Changing a minibinder against a DUF3263 protein

The target is a DUF3263 domain-containing protein from Actinomycetes.

Target sequence: MQAAQPLPPEEPGRTSTPAAELSDRDRRILRFEQGWWRHPGAKEEAIRAEFGLSSTRYYQILNRLIDSDAALITDPMLVRRLRRLREQRRAARSGRRDRNEE

Starting binder: GVEELLKGKDEVLAMAKKVDKDLYEILNDLFSAAERYKKNEGNEKKQKKAIKEIDELMEDLLKDLAIDIKGMSGEEMIETLKKSIENIKNQ

Backbone model:
């Protein structure tokens, strides 16, 4: 029987599931997004301190990460929320544009 | 300042339109807000509203497009935007 099984549910002690496709840095970035987005003025310093990254590089990585299947499988509620926030920023711009017409 | 930023508007928008719709829309809104800031000299409420919108758009630019222009002069903003658009184009 050589059928490739569907990926099993996450089990204690396993490190080779879809979550293993995320680097340690990727996992730390997802965890960071849970706590630091409330304080945007300090976030740039925290990103440099925690990851050694410029804001530009951080958001390049984050945007690619939240659009990946690996991140979605690892933390679907967080990834869906981050995607929704991105859509809300787009919608807010449209609302401002309508209000700002001269 | 704002005048240097606005001098680059047409070139930057033309470049952005060729590479990314969301980038073009953010930048178009950013330049429009900068124009409203300049137009409303002497009207504190309208200028504060334009500044708030500019700040929000710069944050959107960072979060959505990974382009950081916060704290830059108008000339530096234009230079950075052109470089970023070229990087996207060369993907």
């Amino acid at each position: 029987m050589q059928a490739a099984q569907p990926l099993p549910p996450e089990e204690p002690g396993r490190t080779s599931t879809p979550a293993a496709e995320l680097s340690d840095r990727d996992r730390r970035i997802l965890r960071f997004e849970q706590g630091w987005w409330r304080h945007p003025g300090a976030k740039e310093e925290a990103i440099r301190a925690e990851f050694g990254l410029s804001s530009t590089r951080y958001y390049q990585i984050l945007n690619r990460l939240i659009d990946s299947d690996a991140a979605l499988i690892t933390d679907p509620m967080l990834v869906r929320r981050l995607r929704r926030l991105r859509e809300q920023r787009r919608a807010a711009r449209s609302g401002r544009r309508d209000r700002n017409e001269e | 300042g704002v005048e240097e930023l606005l001098k680059g508007k047409d070139e930057v928008l033309a470049m952005a339109k060729k590479v990314d719709k969301d980038l073009y829309e953010i930048l178009n809104d950013l330049f429009s807000a900068a124009e409203r800031y300049k137009k409303n000299e002497g009207n504190e409420k309208k200028q504060k509203k334009a500044i708030k919108e500019i700040d929000e758009l710069m944050e959107d630019l960072l979060k959505d497009l990974a382009i950081d222009i916060k704290g830059m002069s108008g000339e530096e903003m234009i230079e950075t935007l052109k470089k970023s658009i070229e990087n996207i184009k060369n993907q």

All structures and effects on binding described here are computed predictions, not measurements.

1. Q: Does the A66G design bind better or worse than the starting binder, our initial template? A: Worse; predicted binding drops. The binder's loop residue Ala66 rests against target Tyr59 and Gln60, whereas glycine offers only a backbone hydrogen bond to Gln60. Losing the methyl group probably costs packing and loosens the loop. The template keeps Ala66.

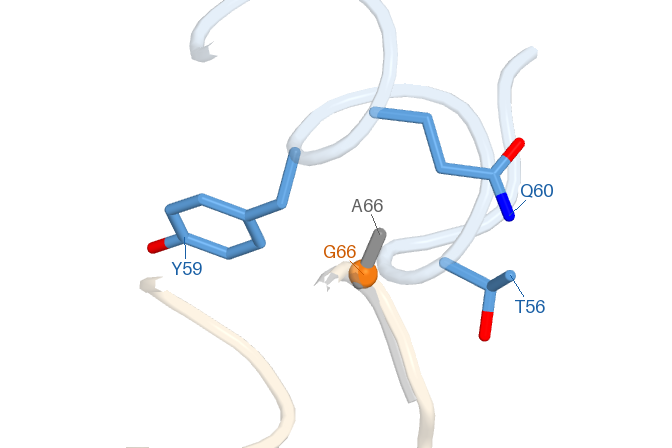
A66G beside target Thr56, Tyr59 and Gln60, with the old side chain in gray, the new in orange and target residues in blue. These views use one predicted model apiece and draw its polar contacts as dashes; the text goes by what most predictions agree on, which may be fewer bonds.

2. Q: Would D64E be expected to raise or lower binding? A: Neither; it likely leaves binding about the same and is not kept. In binder helix 3, Asp64 forms salt bridges with target Arg89 and Arg93. The longer glutamate retains these, pairs with target Arg90 and touches Arg86. However, binder Asp22 loses its bridge to Arg93, which may offset the gains.

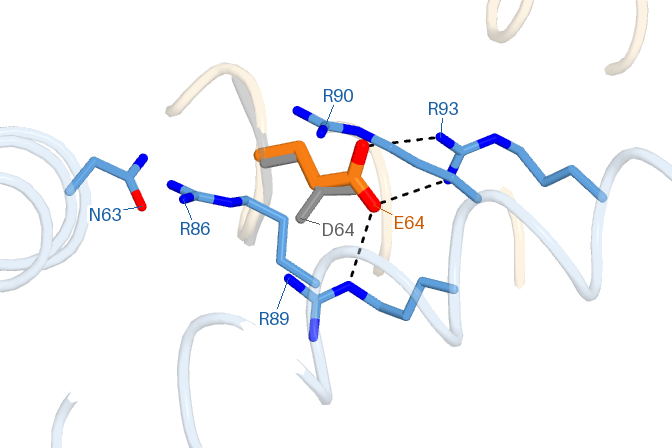
D64E with target Asn63, Arg86, Arg89, Arg90 and Arg93.

3. Q: Is L57Q an upgrade over the template? A: No, it's a predicted downgrade. Leu57, in binder helix 3, lies against target Arg93, while glutamine only grazes Arg96. Other contacts shift both ways, with binder Asp29 gaining a bridge to target Arg96 and binder Glu53 letting go of target Arg96 and Asn100. Leucine stays, and probably suits the hydrocarbon stem of Arg93 better.

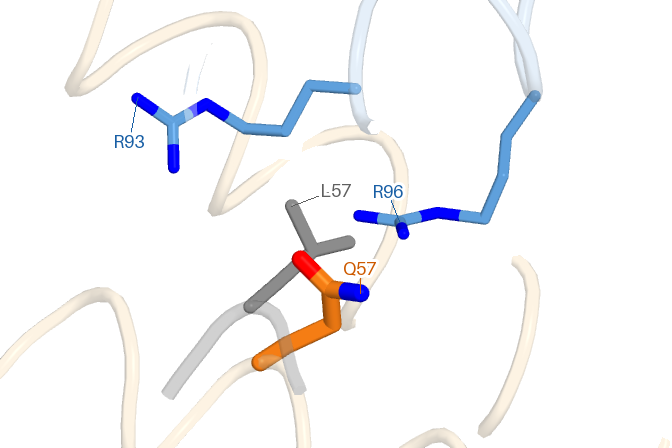
L57Q near target Arg93 and Arg96.

4. Q: Is binding impaired by D60E? A: Yes, it is modelled as impaired, so Asp60 stays in binder helix 3. Glutamate preserves the salt bridges to target Arg93 and Arg96 but loses the close fit against Arg89 and Arg93. Binder Glu53 and Leu57 also lose contacts. With charge unchanged, the extra length seems to be the problem.

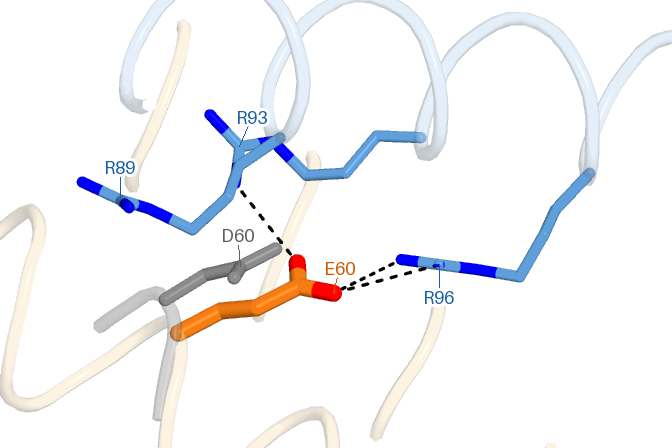
D60E with target Arg89, Arg93 and Arg96.

5. Q: Does D64N make this a weaker binder? A: Yes, far weaker in the prediction, and it is set aside. Asparagine resembles binder Asp64 in shape but lacks the charge that pairs with target Arg89 and Arg93. That charge appears important, though this design cannot be placed reliably on the target, so its contacts are unknown.

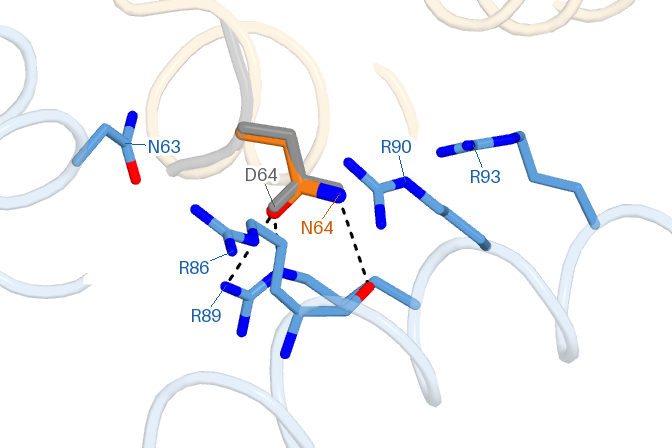
D64N with target Asn63, Arg86, Arg89, Arg90 and Arg93.

6. Q: I'm deciding whether to order the K70T design. Does it bind better or worse than the template? A: Worse; computed binding drops. The binder's loop residue Lys70 forms a salt bridge with target Glu44. Short, neutral threonine makes no lasting contact, which suggests that the charge pair is useful. Lysine stays.

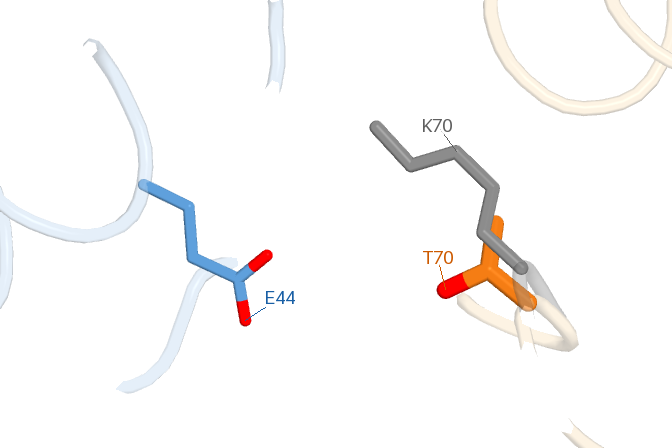
K70T beside target Glu44.

7. Q: Relative to the template, would L62Q be expected to raise or lower binding? A: Lower it, most likely by a lot, so it is dropped. Leu62, in binder helix 3, nestles against target Ser55 and Tyr59. The glutamine design has no dependable modelled arrangement, but a polar amide plausibly makes a poor substitute for that nonpolar packing.

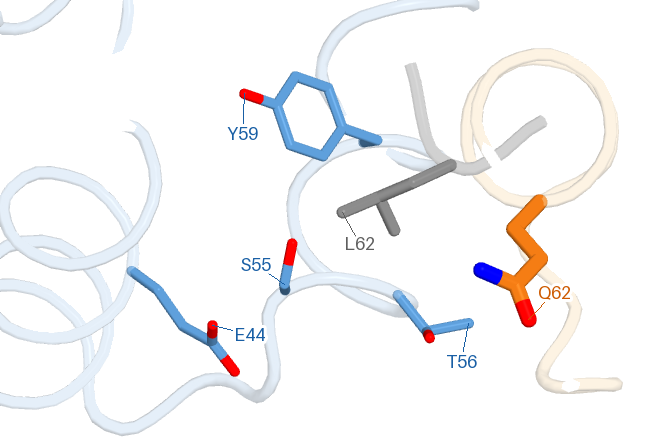
L62Q with target Glu44, Ser55, Thr56 and Tyr59.

8. Q: Is E25Y an upgrade for binding? A: No, it's a computed downgrade, and Glu25 stays in binder helix 2. Glutamate only brushes target Arg97, whereas tyrosine lies against it. The added contact may not repay the loss of negative charge near so many target arginines.

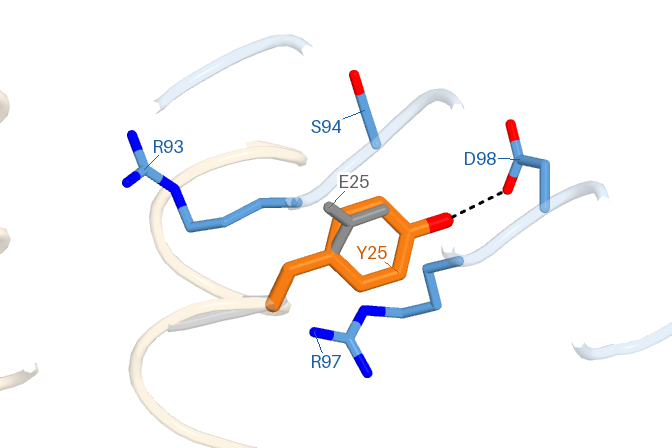
E25Y with target Arg93, Ser94, Arg97 and Asp98, the old binder overlaid on the new pose.

9. Q: Is binding impaired by I26D? A: Yes, predicted binding suffers, and the template stands. Ile26, in binder helix 2, leans on target Arg93. With aspartate, the binder's placement is uncertain. An acid might seem a natural partner for arginine, but this position apparently prefers nonpolar bulk.

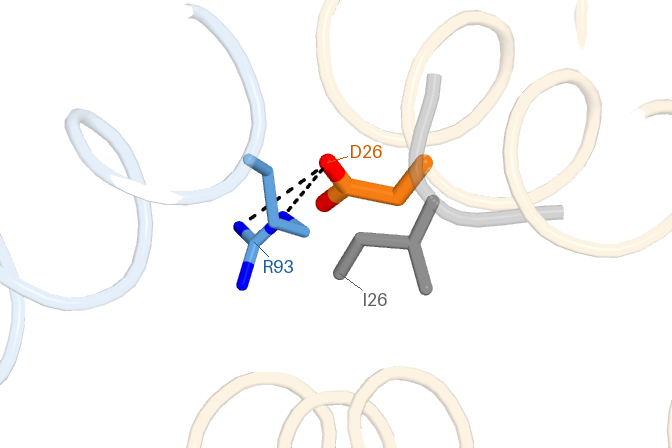
I26D beside target Arg93.

10. Q: Does E3D weaken the binder's hold on the target? A: No, predicted binding is essentially unchanged. Neither acid makes a persistent target contact from this spot in binder helix 1, and the charge is the same. The change is not adopted.

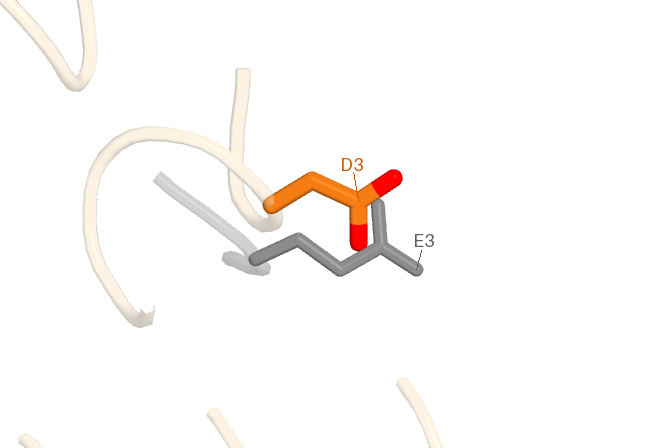
E3D, with no target residue close enough to draw.

11. Q: If I order the D29Q design, should I expect better or worse binding? A: Neither, it's predicted to be about the same, so Asp29 stays in binder helix 2. Its packing and salt bridge with target Arg97 give way to glutamine's contact with Arg93 and hydrogen bonds to Arg96 and the Arg93 backbone. Binder Glu25 picks up a bridge to Arg97, while contacts with target Asn100 are lost. These exchanges seem to balance.

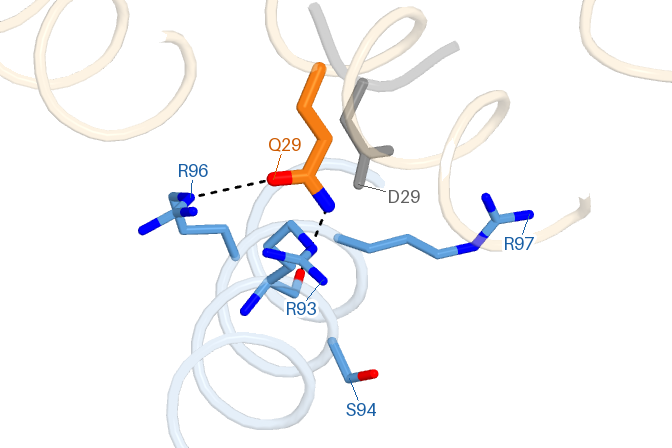
D29Q with target Arg93, Ser94, Arg96 and Arg97.

12. Q: Would L62Y be expected to raise or lower binding? A: Lower it sharply, according to the prediction. The aromatic ring may be too bulky for the space binder Leu62 fills against target Ser55 and Tyr59, although no trustworthy structure emerges to confirm that. Leucine remains.

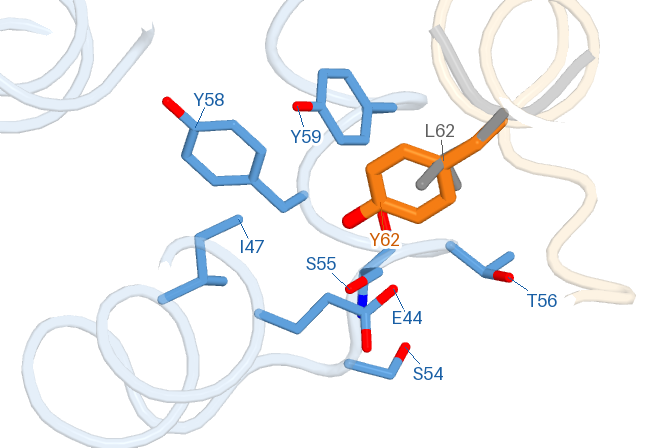
L62Y overlaid on the template's pose, with target Glu44, Ile47, Ser54, Ser55, Thr56, Tyr58 and Tyr59.

13. Q: Is L62M an upgrade over the template? A: No, it's a large predicted downgrade and is discarded. Methionine is nonpolar and close to leucine in size, yet the binder's position again becomes uncertain. Alongside the glutamine and tyrosine results, this suggests that target Ser55 and Tyr59 favor leucine's particular branched shape.

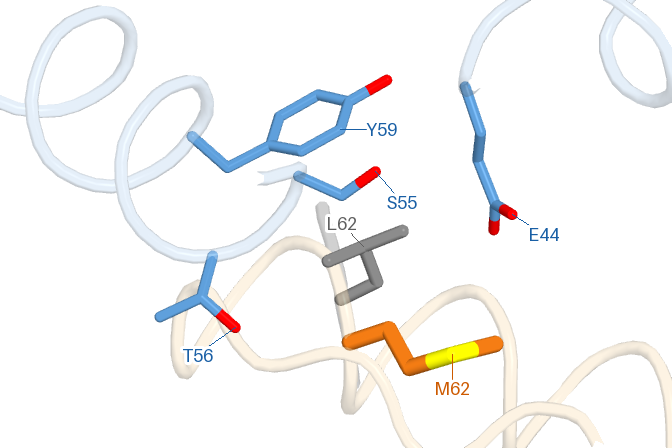
L62M overlaid on the template's pose, with target Glu44, Ser55, Thr56 and Tyr59.

14. Q: Is binding impaired by E56R? A: No, it's preserved in the prediction, though the change is not kept. Glu56, in binder helix 3, forms a salt bridge with target Arg96. Arginine instead lies against Arg96 despite their like charges. Perhaps the bridge contributes little, or the new packing compensates.

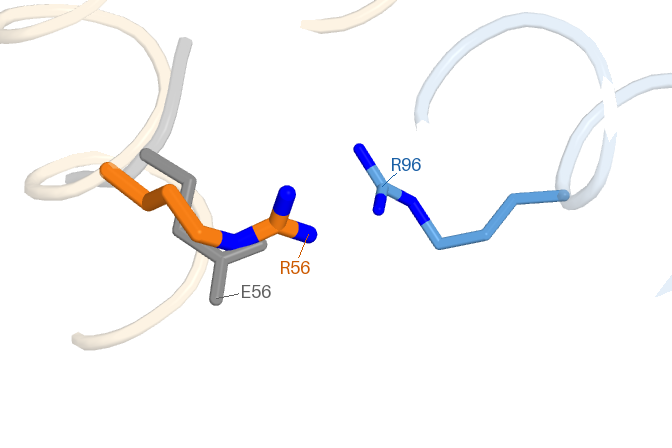
E56R beside target Arg96.

15. Q: Does K63I make this a weaker binder? A: No, it is predicted to be a far stronger one, and it becomes the template. Lys63, in binder helix 3, sits against target Tyr59 and Arg89, bringing its positive charge close to the arginine's. Isoleucine keeps that packing and the backbone hydrogen bond to target Asn63. The gain probably comes from removing repulsion while retaining nonpolar contact.

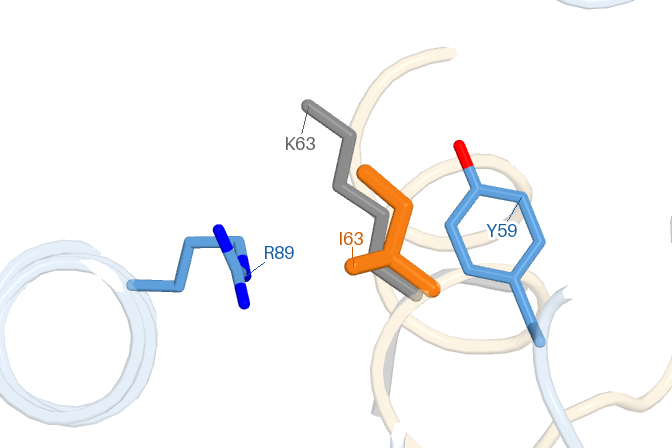
K63I with target Tyr59 and Arg89.

16. Q: Suppose I order D64E on the template that now carries Ile63. Does it bind better or worse? A: Worse; modelled binding drops, so binder Asp64 stays. Glutamate retains the links to target Asn63, Arg89 and Arg93, and again reaches Arg86 and Arg90. These contacts don't explain the decline, but evidently a change tolerated in one template can be costly in another.

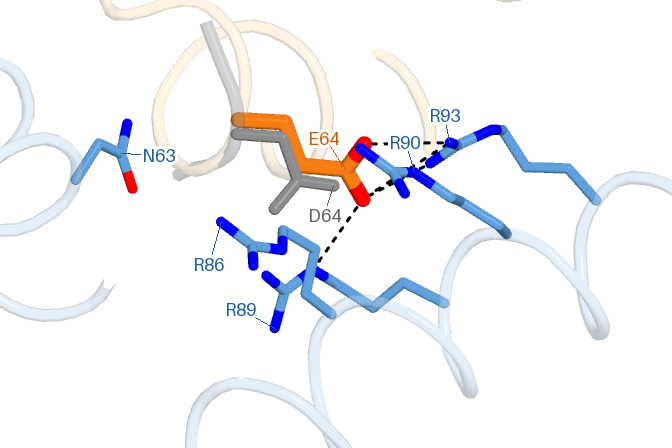
D64E among target Asn63, Arg86, Arg89, Arg90 and Arg93.

17. Q: Would K48E be expected to raise or lower binding? A: Raise it, most likely, and the template becomes K63I+K48E. Neither residue at this site in binder helix 3 consistently touches the target, so contacts offer no explanation. Reversing the charge may improve long-range attraction to the target's arginine-rich surface.

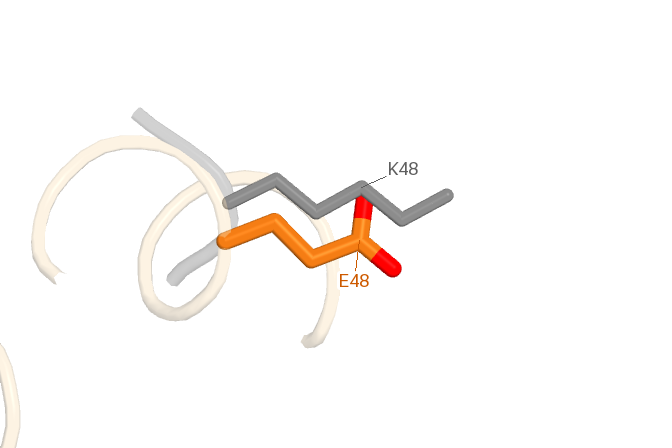
K48E, with no target residue near enough to show.

18. Q: Is E59Y an upgrade over the template? A: No, it's modelled as a downgrade and is left out. Glu59, in binder helix 3, touches target Pro40 and sits near the like charge of target Glu44. Tyrosine keeps the Pro40 contact without that repulsion, so the contacts don't account for the loss. The ring's bulk or the binder's reduced negative charge might.

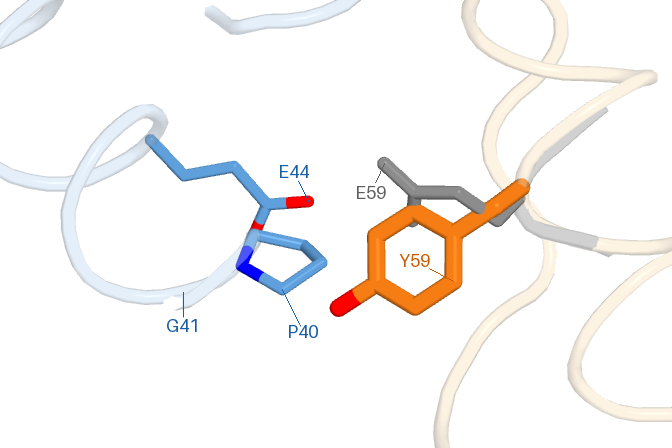
E59Y with target Pro40, Gly41 and Glu44.

19. Q: Is binding impaired by M58K? A: Not at all; it's predicted to be enhanced, and the change joins the template. Neither methionine nor lysine holds a target contact from this position in binder helix 3, leaving the gain unexplained. Since it adds positive charge, overall charge cannot be the whole story.

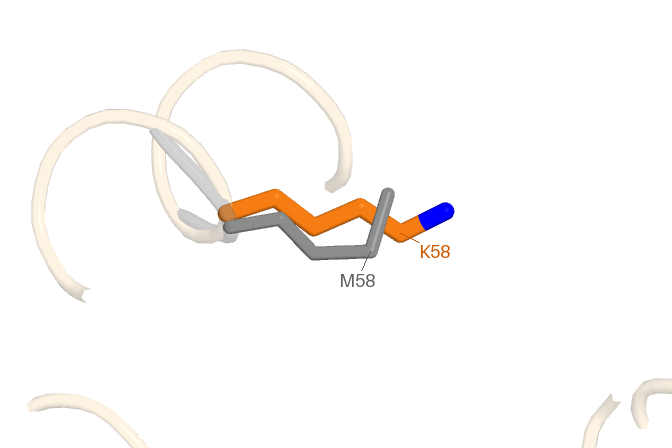
M58K, with no target residue close enough to appear.

The best design overall is K48E+M58K+K63I, predicted to bind far better than the starting binder, with a confidently modelled interface.

Final sequence: GVEELLKGKDEVLAMAKKVDKDLYEILNDLFSAAERYKKNEGNEKKQEKAIKEIDELKEDLLIDLAIDIKGMSGEEMIETLKKSIENIKNQ

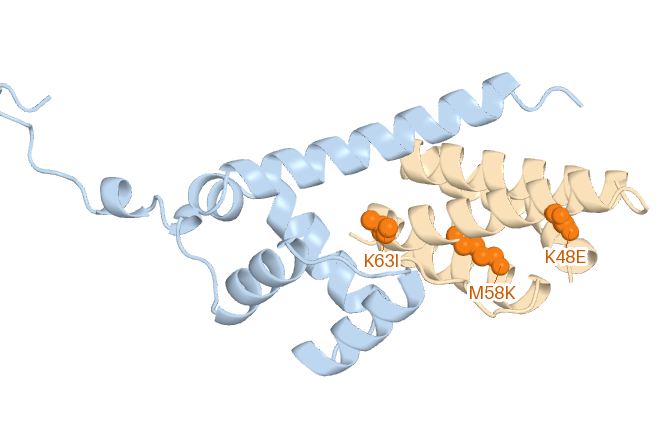
The final complex, with the target pale blue, the binder pale orange and the K48E+M58K+K63I side chains as orange spheres.

The predictions favor a binder that meets this target's arginines with both acids and nonpolar side chains. Short acids at binder positions 60 and 64 engage target Arg89 and Arg93, while binder Ile26 and Leu57 give Arg93 a nonpolar surface. Around target Tyr59, the preferred binder residues are Leu62, Ala66 and the uncharged Ile63, which brings the largest gain. Binder Glu25 and Lys70 supply opposite charges for target Arg97 and Glu44, respectively. Binder Glu48 and Lys58 help without steady contact, and positions 29 and 56 each tolerate the replacement tried.

In the binder, the predictions argue against lysine at 63 beside target Arg89, neutralizing Asp64, lengthening Asp60 or (with Ile63 present) Asp64, making positions 26 or 57 polar, and trading Glu25 or Glu59 for tyrosine. They strongly favor leaving Leu62 alone, since even methionine fares far worse there.